# Nanobody mutations at the surface of a PAAR domain

The site on this target, a zinc-binding Pro-Ala-Ala-Arg (PAAR) domain protein from Rhodanobacteraceae, mixes exposed backbone with nonpolar and charged side chains. A binder has to cover the nonpolar surface while replacing the hydrogen bonds that buried polar groups would otherwise make with water. All structures and outcomes here are computed rather than measured, and real binding may differ.

Target sequence: MTGRLIVVGDLHSHGGTMEHGCAHARIDGLAIVRLGDEAACPQHGKTRVATASSGIRYHGAVAACDGDELECGAVLMARQHRVTRI

Starting nanobody (VHH): QVQLVESGGGLVQAGGSLRLSCAASGFTISDDNAWWYRQAPGKEREWVAAINSDGSRTWYADSVKGRFTISRDNAKNTVYLQMNSLKPEDTAVYYCNVARQLPYLPAVRYWGQGTQVTVSA

Computed backbone of the complex, before any changes:
Amino acid sequence: MTGRLIVVGDLHSHGGTMEHGCAHARIDGLAIVRLGDEAACPQHGKTRVATASSGIRYHGAVAACDGDELECGAVLMARQHRVTRI
Amino acid sequence: QVQLVESGGGLVQAGGSLRLSCAASGFTISDDNAWWYRQAPGKEREWVAAINSDGSRTWYADSVKGRFTISRDNAKNTVYLQMNSLKPEDTAVYYCNVARQLPYLPAVRYWGQGTQVTVSA
Repeated sequence: MTGRLIVVGDLHSHGGTMEHGCAHARIDGLAIVRLGDEAACPQHGKTRVATASSGIRYHGAVAACDGDELECGAVLMARQHRVTRI
Repeated sequence: QVQLVESGGGLVQAGGSLRLSCAASGFTISDDNAWWYRQAPGKEREWVAAINSDGSRTWYADSVKGRFTISRDNAKNTVYLQMNSLKPEDTAVYYCNVARQLPYLPAVRYWGQGTQVTVSA
């Protein structure tokens, strides 16, 4: 695992919010965002998670981490106070 | 009162430089990520650059990479955009935005009112 996992509500470098995640996999009540999940970009409209580097699958798709990218090039930003597994 | 104020815009010839400032008052931005956007008349707002809360990571739109630099000085409660090698297509109102992500809460966002940048050919 290369960093903190991304959950619904996390922001990305183009300024949007991750709106969709796995309904059945949650951290602190927030759905985990995975490869292929739909997102909105203020500049590019509808986009999707394009990379996912966690090495962990939830219901068939790999979870995205801080630093992974959307198709439009935005970089995912994990929330500041999340606990990372050691 | 809580506000963000952009400044430093103006009229400049192509090839010139400007430095924009986004100063926060009434709250501290050291825990916030920050973005610059721009909007030309009749066009949709466009993302330009982003910086994380401690300034260790920055991101840029392809159209400005190598020409623009986002930075921050948390002690001065201010975010900057250094714009070099300006082109007429950079003409726009530039807005800054900050957002704080807290556990279990929606992000809290603040926007400035914008500063005009005009680049003449």

Numbering is sequential along each chain, with no antibody scheme. Initially, binder Trp35, Tyr37 and Trp47 hydrogen-bond to the target backbone from His12 to His14, while the complementarity-determining regions (CDRs) also reach target Asp66, Met77, Arg79 and Gln80. Each mutant is made from and compared with the working design, the best so far.

## The edge at target Gly15

D31S+R109A is predicted to bind far more loosely than the starting design. Binder Asp31 has no steady contact, whereas Arg109 hydrogen-bonds to the backbone of target Gly15, which an alanine side chain cannot do. The mutant cannot be placed reliably on the target, so the cause is unresolved, and both mutations are dropped.

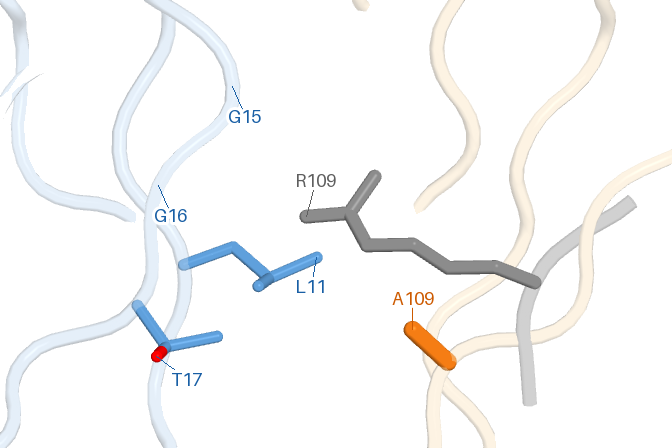
R109A beside target Leu11, Gly15 and Thr17, with the old side chain gray, the new one orange and target residues blue. Here and below, any dashes link polar atoms that lie close in one sampled model; only those that persist from model to model count as bonds in the text.

D31L+W35F+R109L produces much looser predicted binding and is discarded. Binder Trp35 rests on target Leu11 and Gly15 and hydrogen-bonds to the backbone of His12 and Ser13. Phenylalanine lacks the indole NH donor, and Leu109 also gives up a donor. These losses may matter, but there is no dependable bound arrangement to inspect.

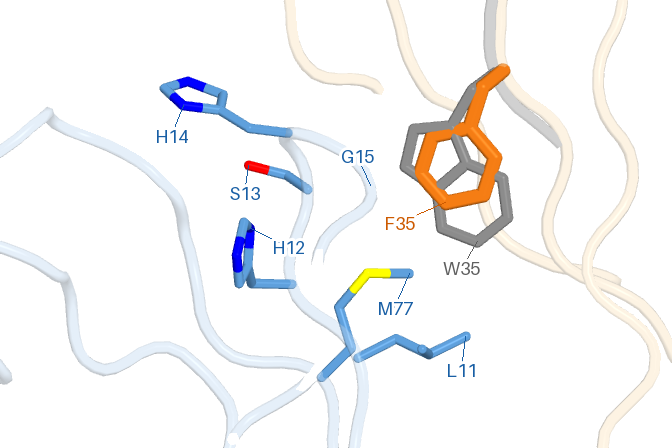
W35F, laid onto the earlier design's pose, near target Leu11, His12, Ser13 and Gly15.

## The surface around target Met77

N33Q+S53L+R57I is expected to be very detrimental to binding and is not kept. Binder Asn33 lies against target Met77, Ser53 hydrogen-bonds to target Gln80, and Arg57 forms a salt bridge with target Asp66. The mutant's placement is uncertain, though leucine and isoleucine cannot reproduce those polar interactions.

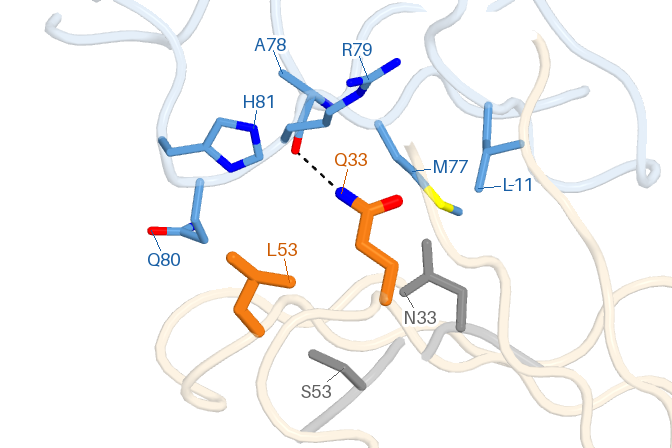
N33Q and S53L near target Met77, Ala78 and Gln80.

The A50M+W59L+L102Y mutant is expected to bind far worse, so the starting design stands. Binder Ala50 touches target Ser13, Trp59 covers target Ser13, Val75 and Met77, and the Leu102 backbone bonds to target Arg79. Methionine might crowd the space at position 50, but no trustworthy complex emerges to test this.

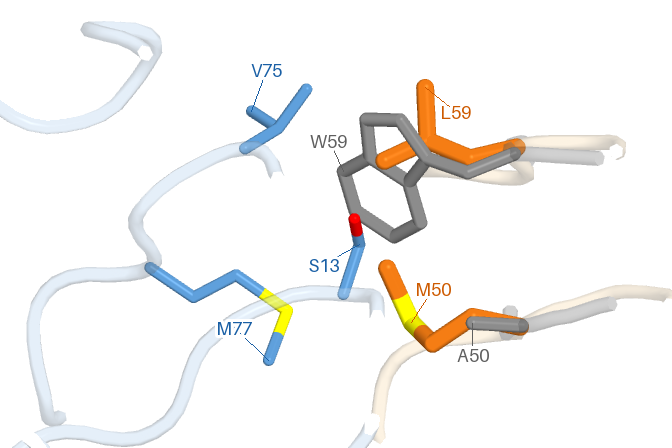
W59L and A50M beside target Ser13, Val75 and Met77.

The binding prediction for N33H+W59F is a gain, and this becomes the working design. Binder His33 keeps the contact with target Met77 and adds a hydrogen bond to the Ala78 backbone, its ring serving for both packing and bonding. Phe59 covers the same target residues as tryptophan. Elsewhere, binder Asp31 gains target His81, while Ala107 loses its packing on target Leu11. The new bond is a plausible contributor, although neither mutation is isolated.

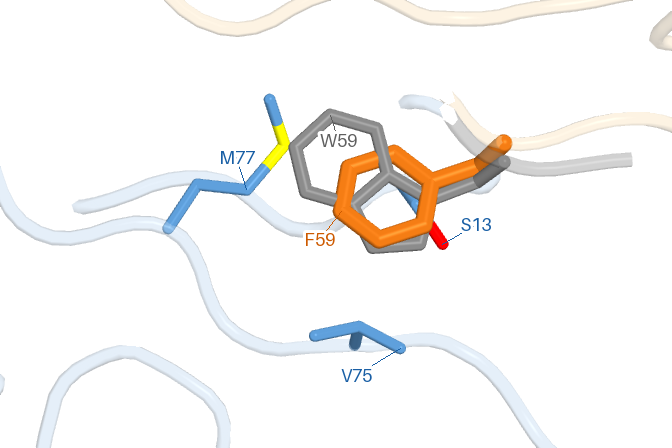
W59F against target Ser13, Val75 and Met77.

## The rim of the interface

R109H makes about no difference to predicted binding, and arginine stays. Binder His109 only grazes target Leu11 and Gly15, losing the backbone hydrogen bond. Meanwhile, binder Trp35 reaches target Met77 and Gln101 bonds to the backbone of target Gly9. Either the arginine's bond is dispensable or these contacts offset its loss.

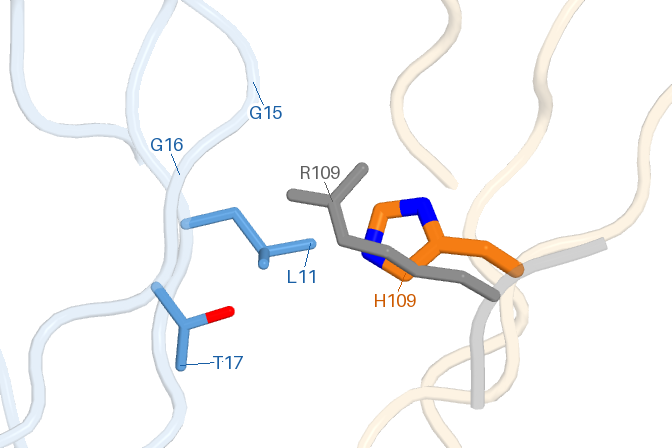
R109H near target Leu11, Gly15 and Thr17.

D31E+S53L+F59W is modelled as looser than the working design and is set aside. Binder Asp31 contacts target Gln80 and hydrogen-bonds to His81, whereas the longer Glu31 merely brushes Gln80. Leu53 trades a hydrogen bond to that glutamine for packing, and Trp59 keeps the partners of phenylalanine. The lost polar contacts may explain the decline.

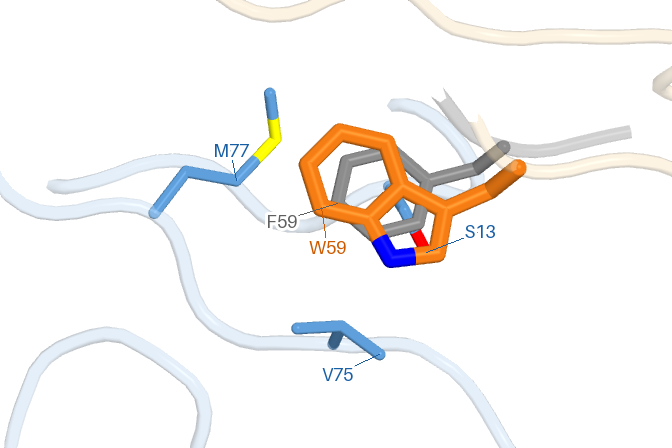
F59W against target Ser13, Val75 and Met77.

L105V yields equivalent predicted binding and is not adopted. Binder Leu105 scarcely meets target Arg79, while Val105 bonds to it through its own backbone. That bond brings no evident benefit, and neither side chain appears to contribute much.

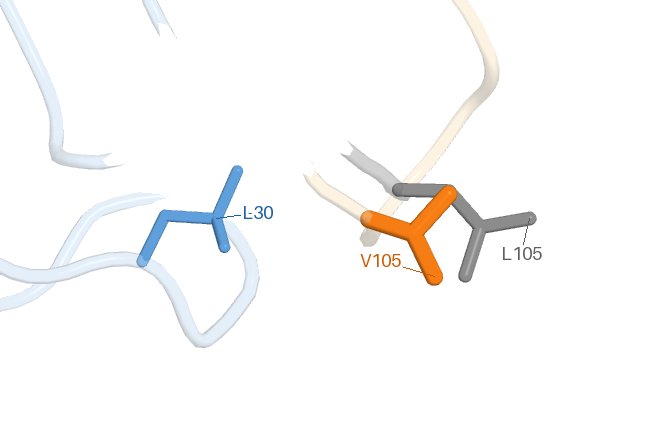
L105V with target Leu30.

## Binder positions 33 and 101

H33N+R100K is predicted to harm binding severely and is rejected. Binder Asn33 still touches target Met77 but lacks histidine's bond to the Ala78 backbone. Neither arginine nor lysine at position 100 holds a steady contact. This points toward His33 as important, though an indirect effect of Lys100 remains possible.

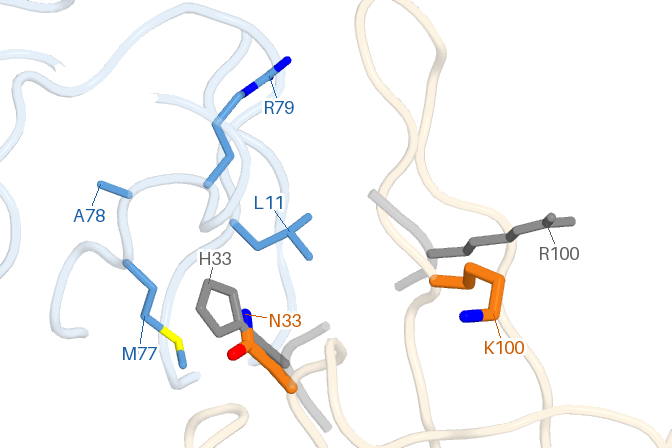
H33N and R100K with target Met77, Ala78 and Arg79.

The H33N+F59W+Q101Y mutant is also expected to bind far worse and is dropped. Binder Gln101 lies against target Arg79 and His81; Tyr101 packs and hydrogen-bonds with Arg79 alone. The bond to target Ala78 disappears again, as does the one between the binder's Trp47 backbone and target Gln43. The tyrosine's new bond apparently does not compensate.

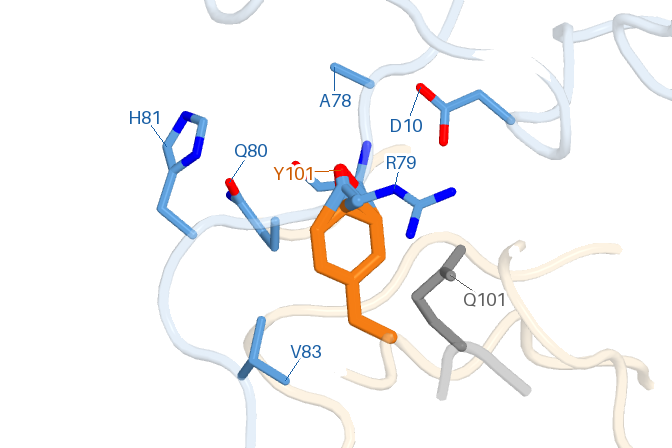
Q101Y among target Asp10, Arg79 and His81.

For Q101Y+A107G+R109N, the binding prediction is a large loss, leaving the working design unchanged. The mutations replace binder Gln101 at target Arg79 and His81, Ala107 at the fringe of target Gly9 and Leu11, and Arg109 at target Gly15. Glycine could make CDR3 more flexible, but the complex is too uncertain to show a cause.

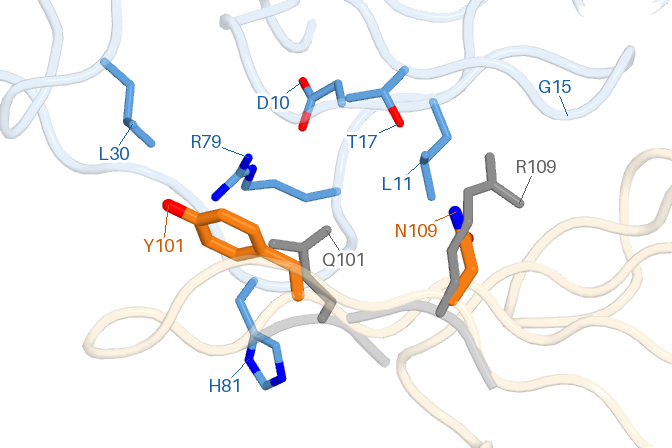
Q101Y and R109N, laid onto the earlier design's pose, near target Gly15, Arg79 and His81.

H33I+F59M+Q101W is a predicted major impairment and is not retained. Isoleucine cannot make the side-chain bond from binder His33 to target Ala78, Met59 replaces the ring over target Val75, and Trp101 adds bulk near target Arg79. With no credible placement of the mutant, the new contacts are unknown.

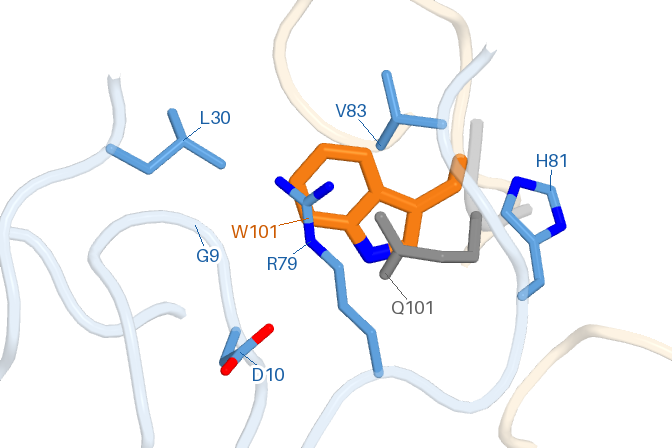
Q101W near target Asp10, Arg79 and His81.

## The CDR2 face

F59P is predicted to bind more tightly than the working design and is carried forward. Binder Pro59 keeps target Ser13 and Val75 but releases Met77, which binder Trp35 and Asn52 now contact. Arg57 gains a bond to the backbone of target Asp66, while Tyr37 loses its bond to target His14. This single mutation earns the credit, perhaps because its compact, rigid ring lets neighboring residues settle closer.

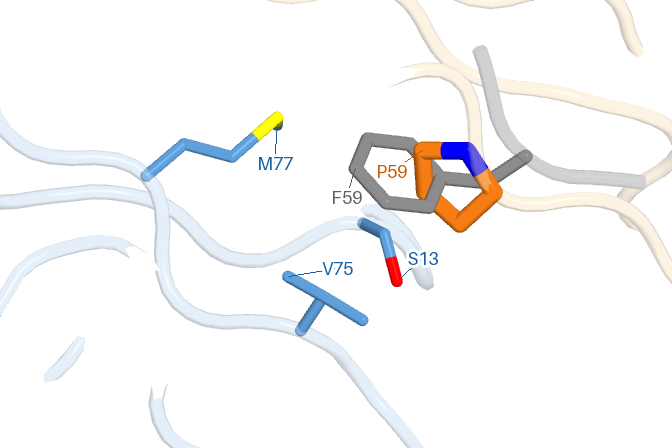
F59P against target Ser13, Val75 and Met77.

A50L+S53I+R57Y produces far looser computed binding and is discarded. Binder Leu50 extends from target Ser13 to Met77, but Ile53 loses target Gln80. Tyr57 lies on target Val75 and Met77, abandoning the salt bridge and backbone bond with Asp66. Added nonpolar contact seems a poor exchange for these interactions, even with new CDR3 backbone bonds to target Arg79.

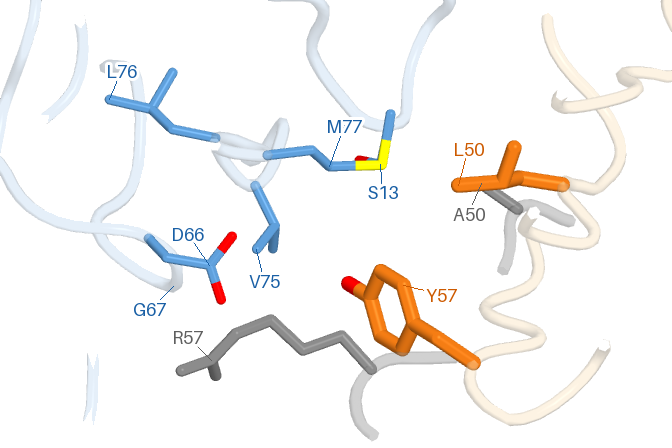
R57Y and A50L near target Ser13, Asp66, Val75 and Met77.

D31I+S53T+R100D is expected to benefit binding and becomes the working design. Binder Ile31 leaves target Gln80, Thr53 packs against that glutamine instead of hydrogen-bonding, and Asp100 just reaches target Arg79. Binder Asp32 gains a bond to the target's Gln80 backbone, Tyr37 regains target His14, and Gln101 shifts from target Gly9, Leu11 and Arg79 toward Gln80. A negative charge may suit the vicinity of Arg79, but the contacts single out no one mutation.

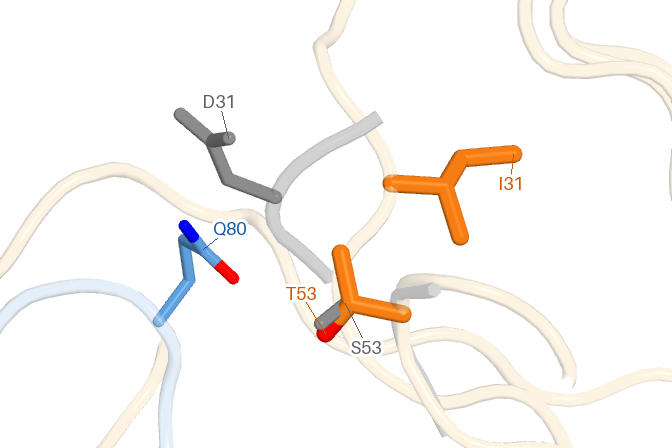
S53T and D31I with target Gln80.

## The binder's flanking arginines

The L102S+R109E mutant is expected to bind far worse and is rejected. Binder Ser102 preserves the backbone bond to target Arg79, while Glu109 only skims target Gly15. Binder Asp32 exchanges its bond to target Gln80 for a salt bridge with Arg79, and Trp35 and Pro103 lose target Met77 and His81, respectively. Since histidine is tolerated at 109, charge reversal or a shifted CDR3 seems a likelier cause than the missing Gly15 bond alone.

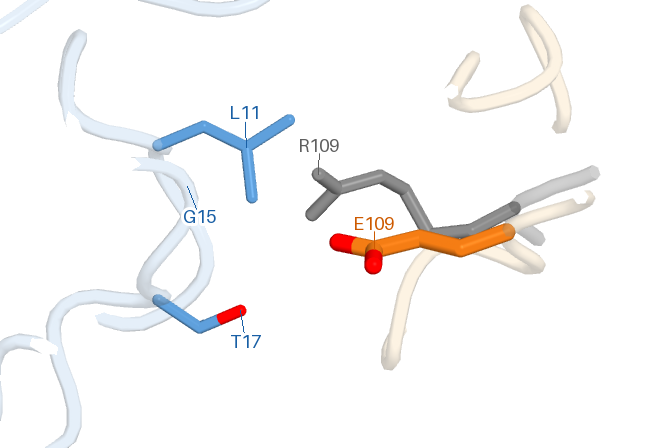
R109E beside target Leu11, Gly15 and Thr17.

The binding prediction for D32Q+R57N+P59H is a large loss, and it is not kept. Binder Gln32 retains the bond to the target's Gln80 backbone but loses aspartate's packing, and His59 meets the same residues as proline. The short, neutral Asn57 hardly reaches target Asp66, making the lost salt bridge a plausible contributor.

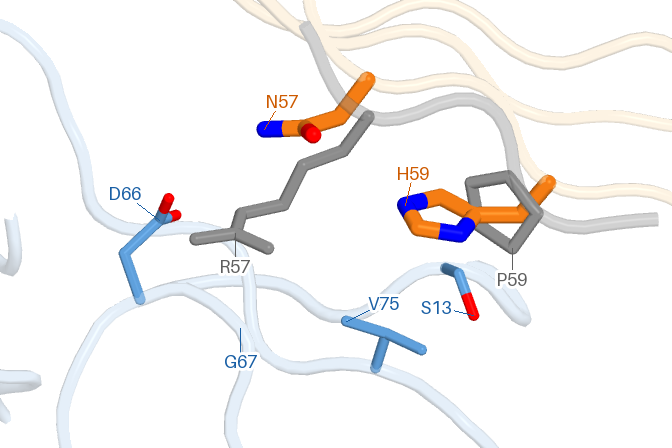
R57N and P59H near target Ser13, Asp66 and Val75.

T53I+R57I+R109W is a predicted severe impairment and is dropped. Binder Ile53 stays on target Gln80, Ile57 touches target Asp66, Val75 and Met77, and Trp109 covers target Leu11 and Gly15. However, the arginines' polar interactions vanish, along with bonds to target Gln80 and Gln43. Hydrocarbon against the Asp66 carboxylate may be especially costly.

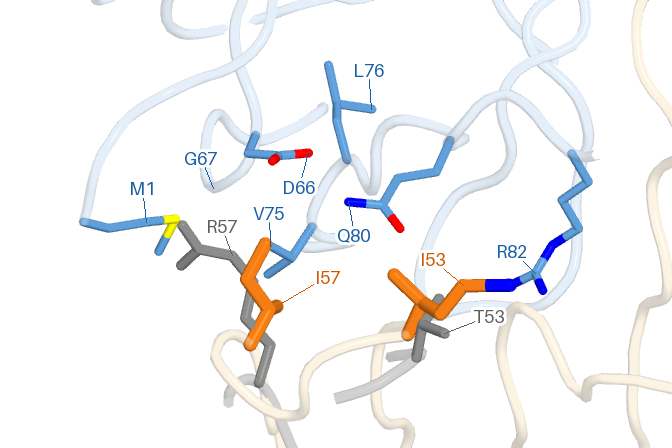
R57I and T53I near target Asp66, Val75 and Gln80.

## The whole interface

The best design carries D31I+N33H+S53T+W59P+R100D and is predicted to bind far better than the start, with a confidently modelled interface.

Final sequence: QVQLVESGGGLVQAGGSLRLSCAASGFTISIDHAWWYRQAPGKEREWVAAINTDGSRTPYADSVKGRFTISRDNAKNTVYLQMNSLKPEDTAVYYCNVADQLPYLPAVRYWGQGTQVTVSA

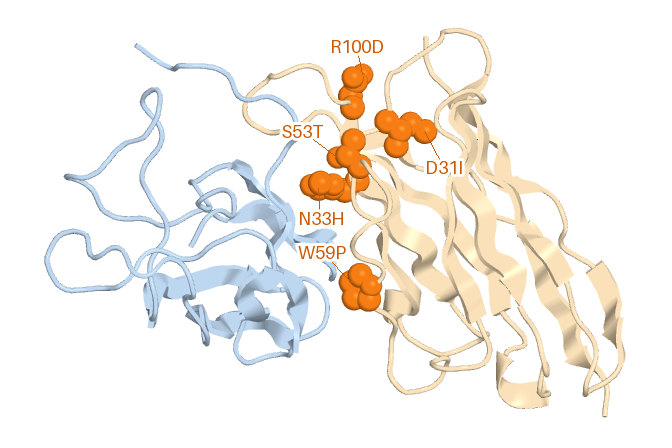
The final complex, with the target pale blue, the binder pale orange and side chains that differ from the start as orange spheres.

The predictions favor a binder that pairs with this target's exposed backbone. Aromatic hydrogen-bond donors at binder positions 35, 37 and 47 engage target His12 to His14, with a small alanine alongside at 50, although none is tested alone. Histidine at binder 33 both covers target Met77 and bonds to the adjacent backbone. At binder 57, a long, positive arginine complements target Asp66. At 59, proline is preferred to phenylalanine, the only gain traced to a single mutation.

Around target Arg79 to Val83, the favored arrangement uses binder Asp32, Gln101, Pro103 and the CDR3 backbone; Ile31, Thr53 and Asp100 are supported only as a group. Binder position 109 accepts arginine or histidine, and 105 leucine or valine. The predictions disfavor combinations that remove His33 or Arg57, enlarge Ala50, or put aromatic rings at 101, and they generally discourage trading polar interactions for hydrophobic bulk.